# Nanobody variants against quercetin 2,3-dioxygenase

Target, bacterial quercetin 2,3-dioxygenase: MDHGRRAPGRRRPHGGALTVAVRVVRARERYHHQTSWLSTYWHFSFDHYHDPANVAFGPLRVFNDDTVAPGTGFPPHSHADMEIVSYVLSGTLEHRDSAGHRGRIGPGELQLMSAGTGITHAESNPSATEPVHFLQVWILPRHRGRPSRWEQRALARADRAGRLLPVVGGAGAGTLAIDQDATLFLGALDPGERVGHPLDPARRAYLFVIEGGVRLDGDELLAGDQARIDGVHGLELTSTQGTELLLLDLP

Starting nanobody, numbered sequentially along the chain: QVQLQESGGGLVQPGGSLRLSCAASGFIFRNSDMSWVRQAPGEGREWVSVINGYGSTKYYVDSVKGRFTIARDNVKNTLYLLMDSLKSDDTAVYYCAKRVGGGYGFYDIYWGQGTQVTVSS

Structure prediction before any mutation:
């Protein structure tokens, strides 16, 4: 058993200064926080976890992998000037807020809250018996002080099968509109399936494997693994087992 | 040191009104979300209402919406809960609460001592 091995970084060979084009962070390397009602992995500095080398990736400020016990939840709290995406993997997440919005999302469903000028909300698990498992992503908005907005969307697995489906992005058909030059993609890949994503080298990509595994540049990423990618012209993903994944294309 | 002290509780008949106050010190009051949380006998704590630092957004649990009003006075560093149309189900100890940390943290809470509200005929 290999203990204490640091996470590998992949560097691009070139004639100038070295850069790390693909940085893989393994599931076991994430900061884990556990309470009586919450098990959560914080991919960036959050709450009491402070690592000055791990505070953001472009406008991506928070990526939390949360499991909330039945009948519990996050007490009401306020946000301003933040784009907050929730994606439910299992169970049910309920939102209630100061602007009168309310909703429940279940597996495969997304919610976008654009806090803008301010919103106070609670997030809870309304089930008396089943936990909820969801991802929560905070992205800095392009503009400060816009009106608050809230929107949710259900997706069928078939819509994302064999492809990277844009689900959050600019105004357009089929996406939740985010106030940032960012696109969130979801994909469901059978073993052996390949997808590509072109990427301007001035942009960033953030990959998270929800379930299964993919190969990226010779590395296999399994459930809970992430890759932070910049300085490349695109990426190619090959599913090694039945795979669910999330990709952010960021400025 | 954060200090929160509630007052204004008491015995009241159904349909009556009370005004709770919470005197706050030891932090910059206008920068903090402030909360009222209640605990009925044998029950867990229930978040009744929250107000942001500027007072521009307010949250209420469904069971009190339209009957309770949260307010704050940032000059006097005082949080209020105006309770109208009280019901027996509102009987509880009411706590003033403040989250520890900034806008991302909500796992640790400073609590006041609580003030008892009893609604009975």
């Amino acid at each position: 058993m290999d203990h204490g091995r640091r996470a590998p970084g992949r560097r691009r060979p070139h004639g100038g200064a070295l850069t790390v084009a693909v940085r893989v962070v393994r599931a076991r390397e994430r900061y884990h926080h556990q309470t009586s009602w919450l098990s959560t992995y914080w991919h960036f500095s959050f709450d009491h976890y402070h690592d000055p080398a791990n505070v953001a990736f472009g406008p991506l400020r928070v990526f939390n992998d949360d499991t909330v016990a039945p009948g519990t939840g996050f007490p009401p709290h306020s946000h301003a000037d933040m784009e907050i995406v929730s994606y439910v993997l299992s169970g049910t997440l309920e939102h209630r807020d100061s602007a009168g919005h309310r909703g429940r999302i279940g597996p495969g469903e997304l919610q976008l809250m654009s806090a803008g000028t301010g919103i106070t909300h609670a997030e809870s698990n309304p089930s008396a018996t089943e936990p909820v498992h969801f991802l929560q992503v905070w992205i800095l908005p392009r503009h400060r002080g816009r009106p608050s907005r809230w929107e949710q969307r259900a997706l069928a697995r078939a819509d994302r099968a064999g492809r990277l489906l844009p689900v959050v992005g600019g105004a357009g058909a089929g996406t939740l509109a985010i106030d940032q030059d960012a696109t969130l993609f979801l994909g469901a890949l059978d073993p052996g399936e390949r997808v590509g994503h072109p990427l301007d080298p001035a942009r960033r990509a953030y990959l998270f494997v929800i379930e299964g595994g993919v190969r990226l540049d010779g590395d296999e990423l399994l459930a809970g693994d992430q890759a932070r990618i910049d300085g490349v012209h695109g990426l190619e993903l090959t599913s090694t087992q039945g795979t669910e994944l999330l990709l952010l294309d960021l400025p | 040191q954060v200090q929160l002290q509630e007052s204004g509780g008491g015995l009241v008949q159904p349909g009556g009104s009370l005004r709770l106050s919470c005197a706050a010190s030891g932090f910059i009051f206008r920068n903090s979300d402030m909360s009222w949380v209640r605990q009925a006998p044998g029950e867990g704590r229930e978040w009744v209402s929250v107000i942001n630092g500027y007072g521009s957004t307010k949250y209420y649990v469904d069971s009190v919406k339209g009957r309770f009003t949260i307010a704050r006075d940032n000059v006097k560093n005082t949080l209020y809960l105006l309770m109208d149309s009280l019901k027996s189900d509102d009987t509880a100890v009411y706590y003033c609460a403040k989250r520890v940390g900034g806008g991302y943290g909500f796992y640790d809470i400073y609590w006041g001592q609580g003030t008892q509200v009893t609604v009975s005929s």

All structures and outcomes here are computed predictions, and none has been checked by experiment.

## CDR3, CDR2 and CDR1

Q: The binder's Tyr104 rests against target Phe46, Met82 and Trp138. What follows from changing tyrosine 104 to valine?

A: The replacement is predicted to destabilize the complex, so the starting design remains the incumbent, the best so far. No reliable binding arrangement emerges. Valine may be too short to reach these large side chains.

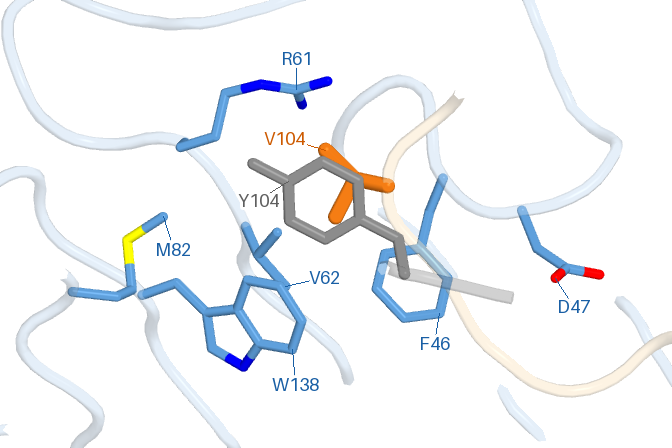
Tyrosine 104 to valine near target Phe46, Met82 and Trp138, with the old side chain gray, the new one orange and target residues blue. Throughout, dashed lines are the polar contacts of just the one model drawn; the discussion ignores those that don't recur across predictions.

Q: Binder Thr57 touches target Gly118 and hydrogen-bonds to Thr120, while binder Gly105 grazes target Asp47. What about threonine 57 to asparagine with glycine 105 to valine?

A: Destabilization is predicted, and the incumbent stays. The candidate cannot be placed with confidence, and the effects of the two replacements cannot be separated.

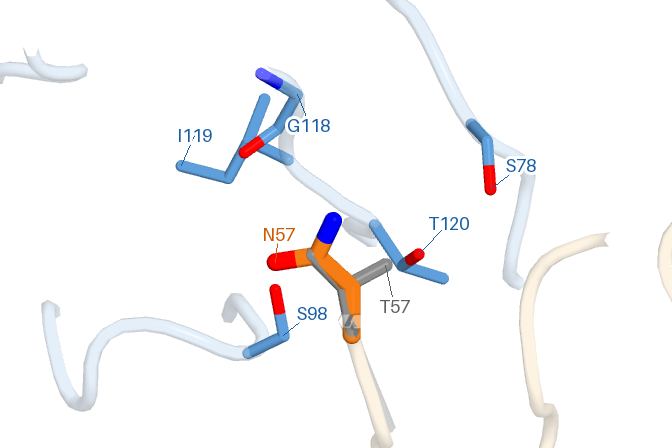
Threonine 57 to asparagine, with target Gly118, Ile119 and Thr120.

Q: How does tyrosine 104 to histidine fare, where the old ring meets target Phe46, Met82 and Trp138?

A: Predicted stability is about unchanged, and the incumbent keeps tyrosine. His104 retains target Phe46 and Trp138 and trades Met82 for His79, while binder Tyr107 gains target His33. Set beside valine, this suggests that a flat aromatic ring is what matters.

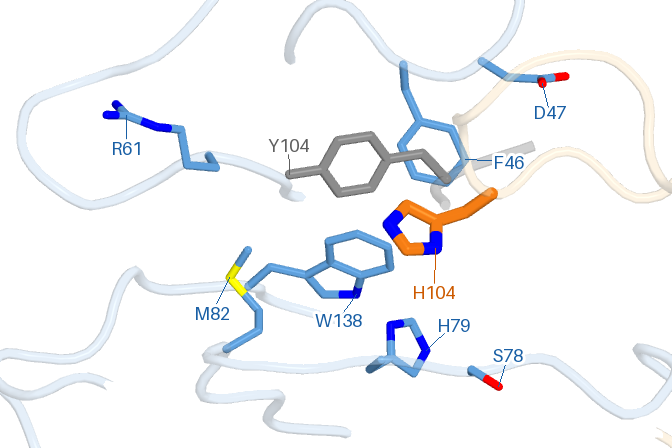
Tyrosine 104 to histidine, with target Phe46, His79, Met82 and Trp138.

Q: Binder Lys58 only brushes target Ser98. Does changing lysine 58 to asparagine matter?

A: It is predicted to destabilize the complex and is dropped. The candidate's placement is uncertain, and lysine's faint contact does not explain the result.

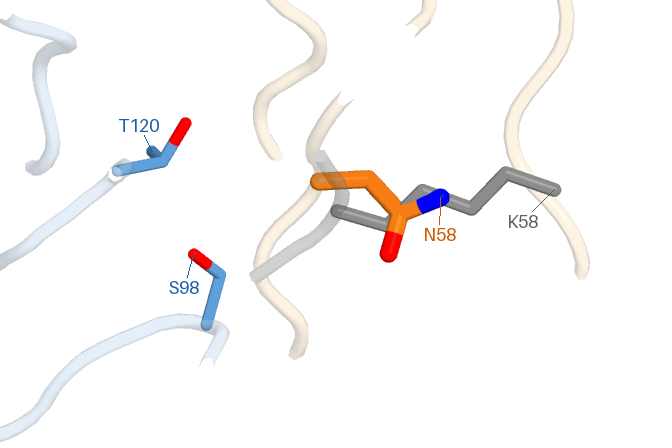
Lysine 58 to asparagine, with target Ser98 and Thr120.

Q: Binder Asp33 lies against target Ser78, hydrogen-bonding to its backbone and side chain. What does aspartate 33 to asparagine do?

A: Strong destabilization is predicted, so aspartate stays. No dependable structure results. Because the two side chains are similar in shape, the serine's hydrogen-bond donors probably prefer a charged carboxylate to a neutral amide.

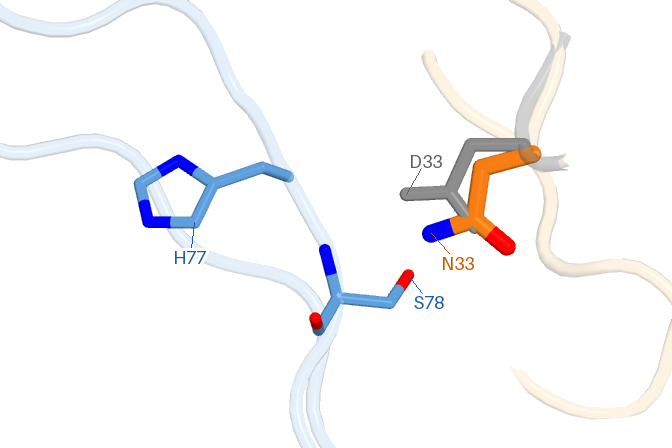
Aspartate 33 to asparagine, laid onto the earlier design's pose beside target His77 and Ser78.

Q: Binder Thr57 meets target Gly118 and Thr120, and binder Tyr104 meets target Phe46, Met82 and Trp138. What comes of threonine 57 to glycine with tyrosine 104 to arginine?

A: The pair is predicted to destabilize the complex greatly and is set aside. No trustworthy pose is found. Losing threonine's hydroxyl, tyrosine's ring or both could be responsible.

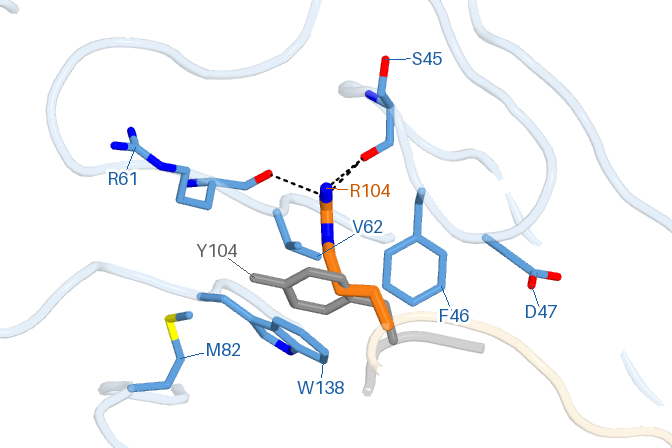
Tyrosine 104 to arginine, with target Phe46, Arg61, Met82 and Trp138.

## The C-terminal side of CDR3

Q: Binder Tyr107 sits against target Leu38, Trp42, Phe46 and Asp47. What is the effect of tyrosine 107 to glutamate?

A: This candidate is predicted to stabilize the complex and becomes the incumbent. Glu107 contacts target Thr35 instead, and binder Tyr104 loses target Trp138. The loop may settle differently, but these contacts alone do not explain the gain.

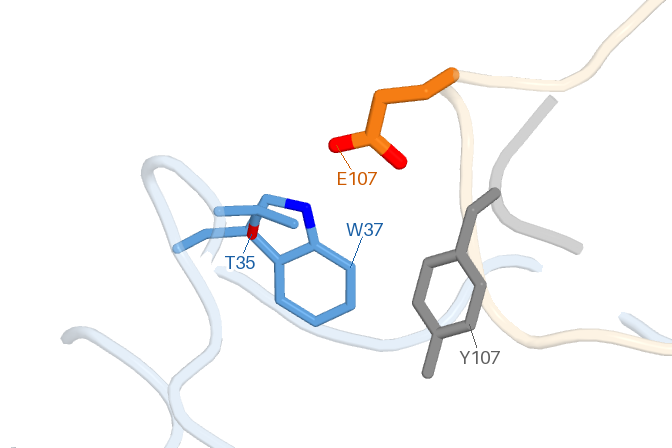
Tyrosine 107 to glutamate near target Thr35 and Trp37, with the old binder laid onto the new pose.

Q: Binder Phe106 now touches target Pro75, and binder Glu107 touches target Thr35. How does phenylalanine 106 to serine with glutamate 107 to asparagine compare?

A: Together they are predicted to destabilize the complex, and neither is kept. Neither new residue holds a lasting contact, although binder Tyr104 gains target His77. The lost ring, the lost charge or both may account for the result.

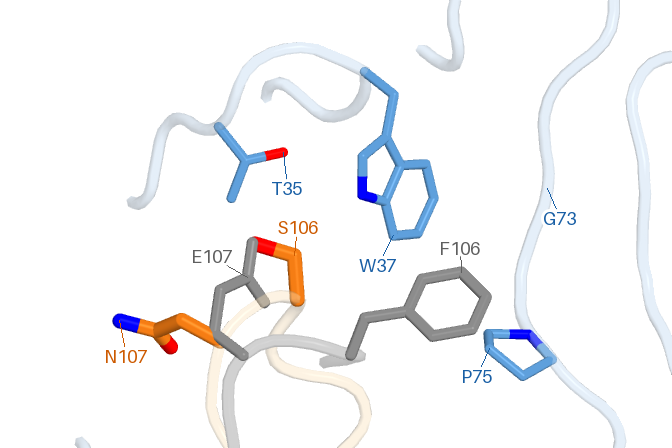
Phenylalanine 106 to serine and glutamate 107 to asparagine, with target Thr35, Trp37 and Pro75.

Q: Binder Ile109 has no consistent contact with the target. What happens on changing isoleucine 109 to tyrosine?

A: Stabilization is predicted, and Tyr109 joins the incumbent. It just reaches target Pro75, while binder Tyr104 loses a hydrogen bond to target Asp66. Such a light touch offers little explanation.

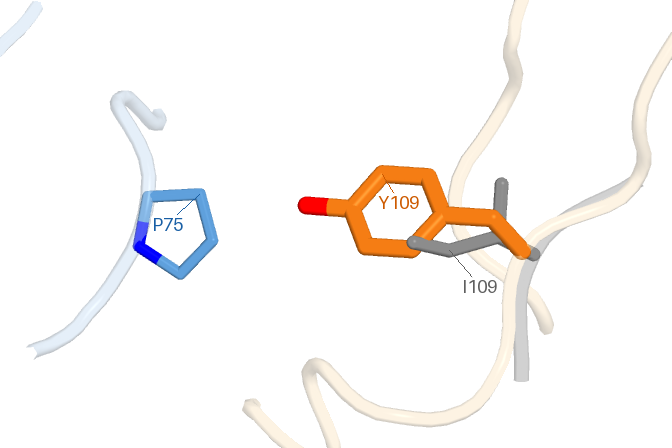
Isoleucine 109 to tyrosine, with target Pro75.

## CDR2 and the middle of CDR3

Q: Binder Ser56 skims target Thr117, and binder Gly105 skims target Asp47. What about serine 56 to asparagine with glycine 105 to threonine?

A: The pair is predicted to stabilize the complex, and both carry forward. Asn56 hydrogen-bonds to the backbone of target Thr117. Thr105 nestles against target His33 and Trp42, and bonds to Asp47 through its own backbone and side chain. Either replacement may help. Threonine offers a hydroxyl that the earlier valine at 105 lacks, though neither is tested alone.

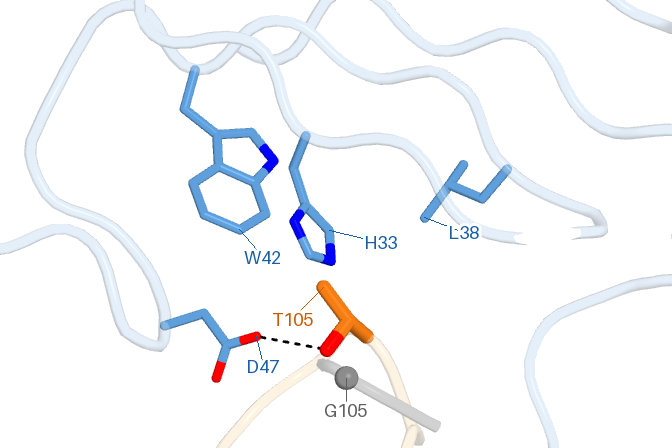
Glycine 105 to threonine, with target His33, Trp42 and Asp47.

Q: Neither Tyr54 nor Gly102 of the binder steadily touches the target. What results from tyrosine 54 to lysine with glycine 102 to glutamate?

A: The prediction is a stabilized complex, making this candidate the incumbent. The new residues also lack lasting contacts, so the cause is unclear. Longer-range electrostatics or loop shape might contribute.

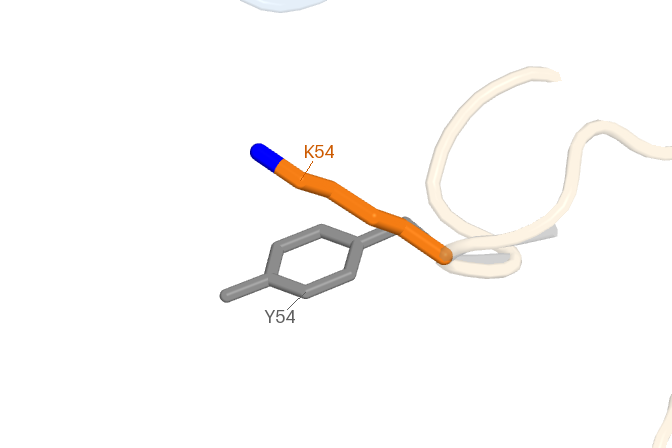
Tyrosine 54 to lysine, with no target residue close enough to draw.

## CDR2 and the surface around target His77

Q: Binder Thr57 touches target Gly118 and Ile119 and hydrogen-bonds to Thr120, while binder Arg99 grazes target His77. How does threonine 57 to asparagine with arginine 99 to phenylalanine fare?

A: It is predicted to destabilize the complex severely, and the incumbent stands. Asn57 bonds to target Ser98 instead, and Phe99 finds no steady partner. Binder Glu102 gains target Phe46 and Asp47, but the binder loses Asp33's packing against Ser78, Asn56's bond to Thr117 and Tyr104's backbone bond to Asp47. Disrupted CDR2 hydrogen bonding is a plausible cause, though position 99 may share the blame.

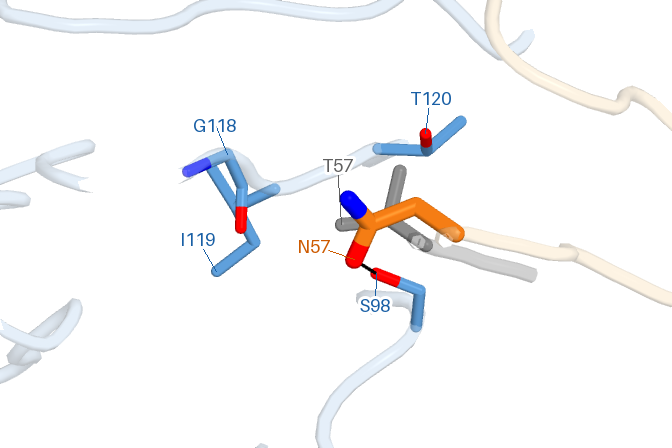
Threonine 57 to asparagine, with target Ser98, Gly118 and Thr120.

Q: What does threonine 57 to isoleucine do alone, given the same contacts with target Gly118, Ile119 and Thr120?

A: A large destabilization is predicted, so threonine stays. Ile57 still touches Gly118 and Ile119 but makes no bond to Thr120. Binder Asn56 also loses its bond to target Thr117, and binder Tyr59 loses target Ala122. Isoleucine is branched like threonine but larger and without a hydroxyl, which suggests that this site needs a compact hydrogen-bonding side chain.

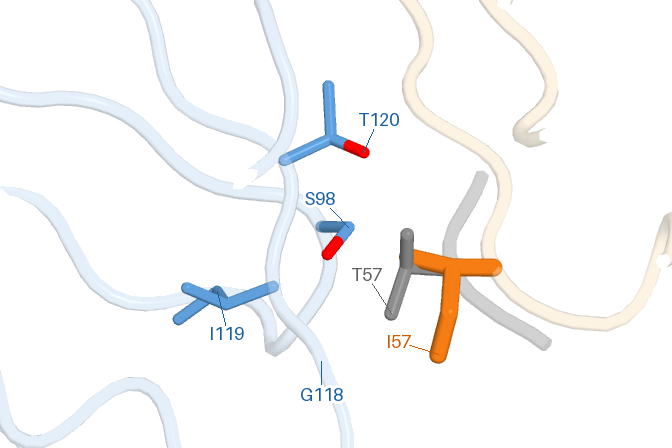
Threonine 57 to isoleucine, with target Gly118, Ile119 and Thr120.

Q: Binder Val50 lies against target Pro76 and Thr120. What follows from valine 50 to phenylalanine?

A: This replacement is predicted to destabilize the complex sharply and is discarded. The candidate has no convincing placement, perhaps because the ring overfills the space that valine occupies.

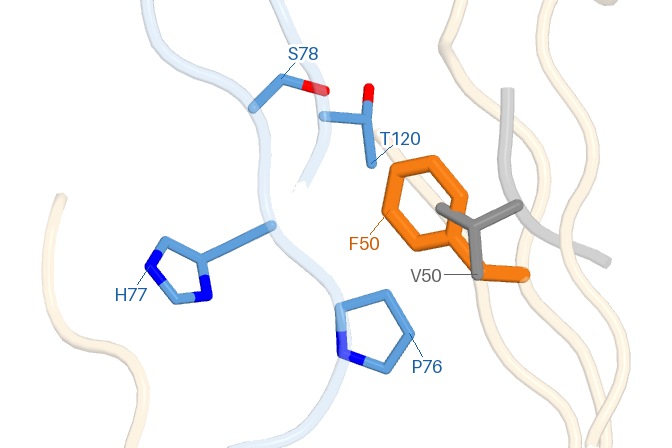
Valine 50 to phenylalanine, with target Pro76 and Thr120.

Q: Binder Arg99 brushes target His77, and binder Phe106 rests on target Phe74, Pro75 and His77. What about arginine 99 to asparagine with phenylalanine 106 to leucine?

A: The candidate is predicted to destabilize the complex, leaving the incumbent in place. Neither new residue keeps a regular contact. Binder Tyr104 trades target His77, His79 and its bond to Asp47 for Leu38 and Phe74. Leucine may be a poor substitute for the flat ring, but its effect is not isolated.

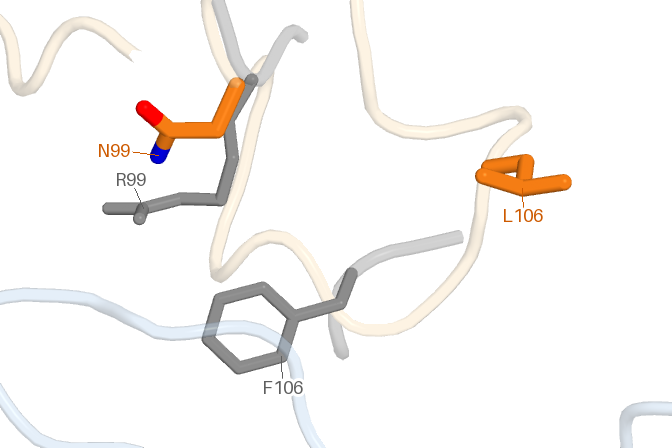
Arginine 99 to asparagine and phenylalanine 106 to leucine, with the old binder laid onto the new pose and no target residue near enough to draw.

## The whole interface

The best design carries Lys54, Asn56, Glu102, Thr105, Glu107 and Tyr109, and is predicted to form a far more stable complex than the start, with a confidently modelled interface.

Its sequence: QVQLQESGGGLVQPGGSLRLSCAASGFIFRNSDMSWVRQAPGEGREWVSVINGKGNTKYYVDSVKGRFTIARDNVKNTLYLLMDSLKSDDTAVYYCAKRVGEGYTFEDYYWGQGTQVTVSS

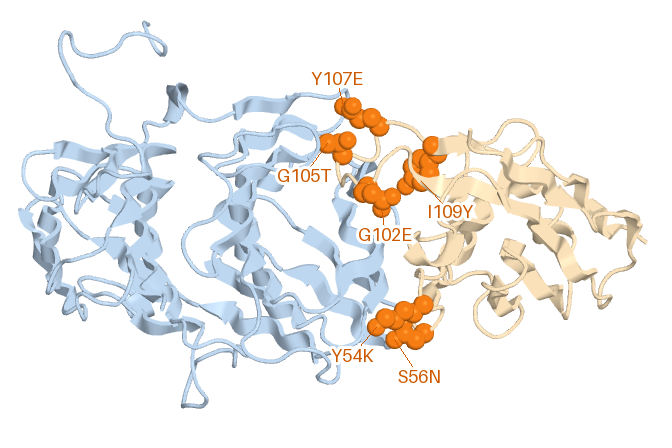
The final complex, with the target pale blue, the binder pale orange and side chains that differ from the start as orange spheres.

The predictions favor specific polar partners: a carboxylate at binder position 33 for target Ser78, and threonine at 57 for target Thr120. They also favor compact valine at 50 and, for unclear reasons, lysine at 58. Binder Trp47 and Tyr59 cover the surface around target Pro76, and binder Asp62 forms a salt bridge with target Arg102, though none of these three is varied.

In CDR3, the predictions favor an aromatic ring at 104 against target Phe46 and Trp138, and glutamate at 107, which in the best design touches target Thr35 and hydrogen-bonds to His33. Paired replacements lend less direct support to a ring at 106, a small hydroxyl-bearing residue at 105 for target Asp47 and, in CDR2, an amide at 56 for target Thr117. Binder Tyr109 and the Lys54 and Glu102 pair are favored despite little or no contact.

The changes to avoid, on these predictions, are neutralizing binder position 33, putting a bulky ring at 50, removing the hydroxyl at 57, and giving up the ring at 104 or, probably, at 106.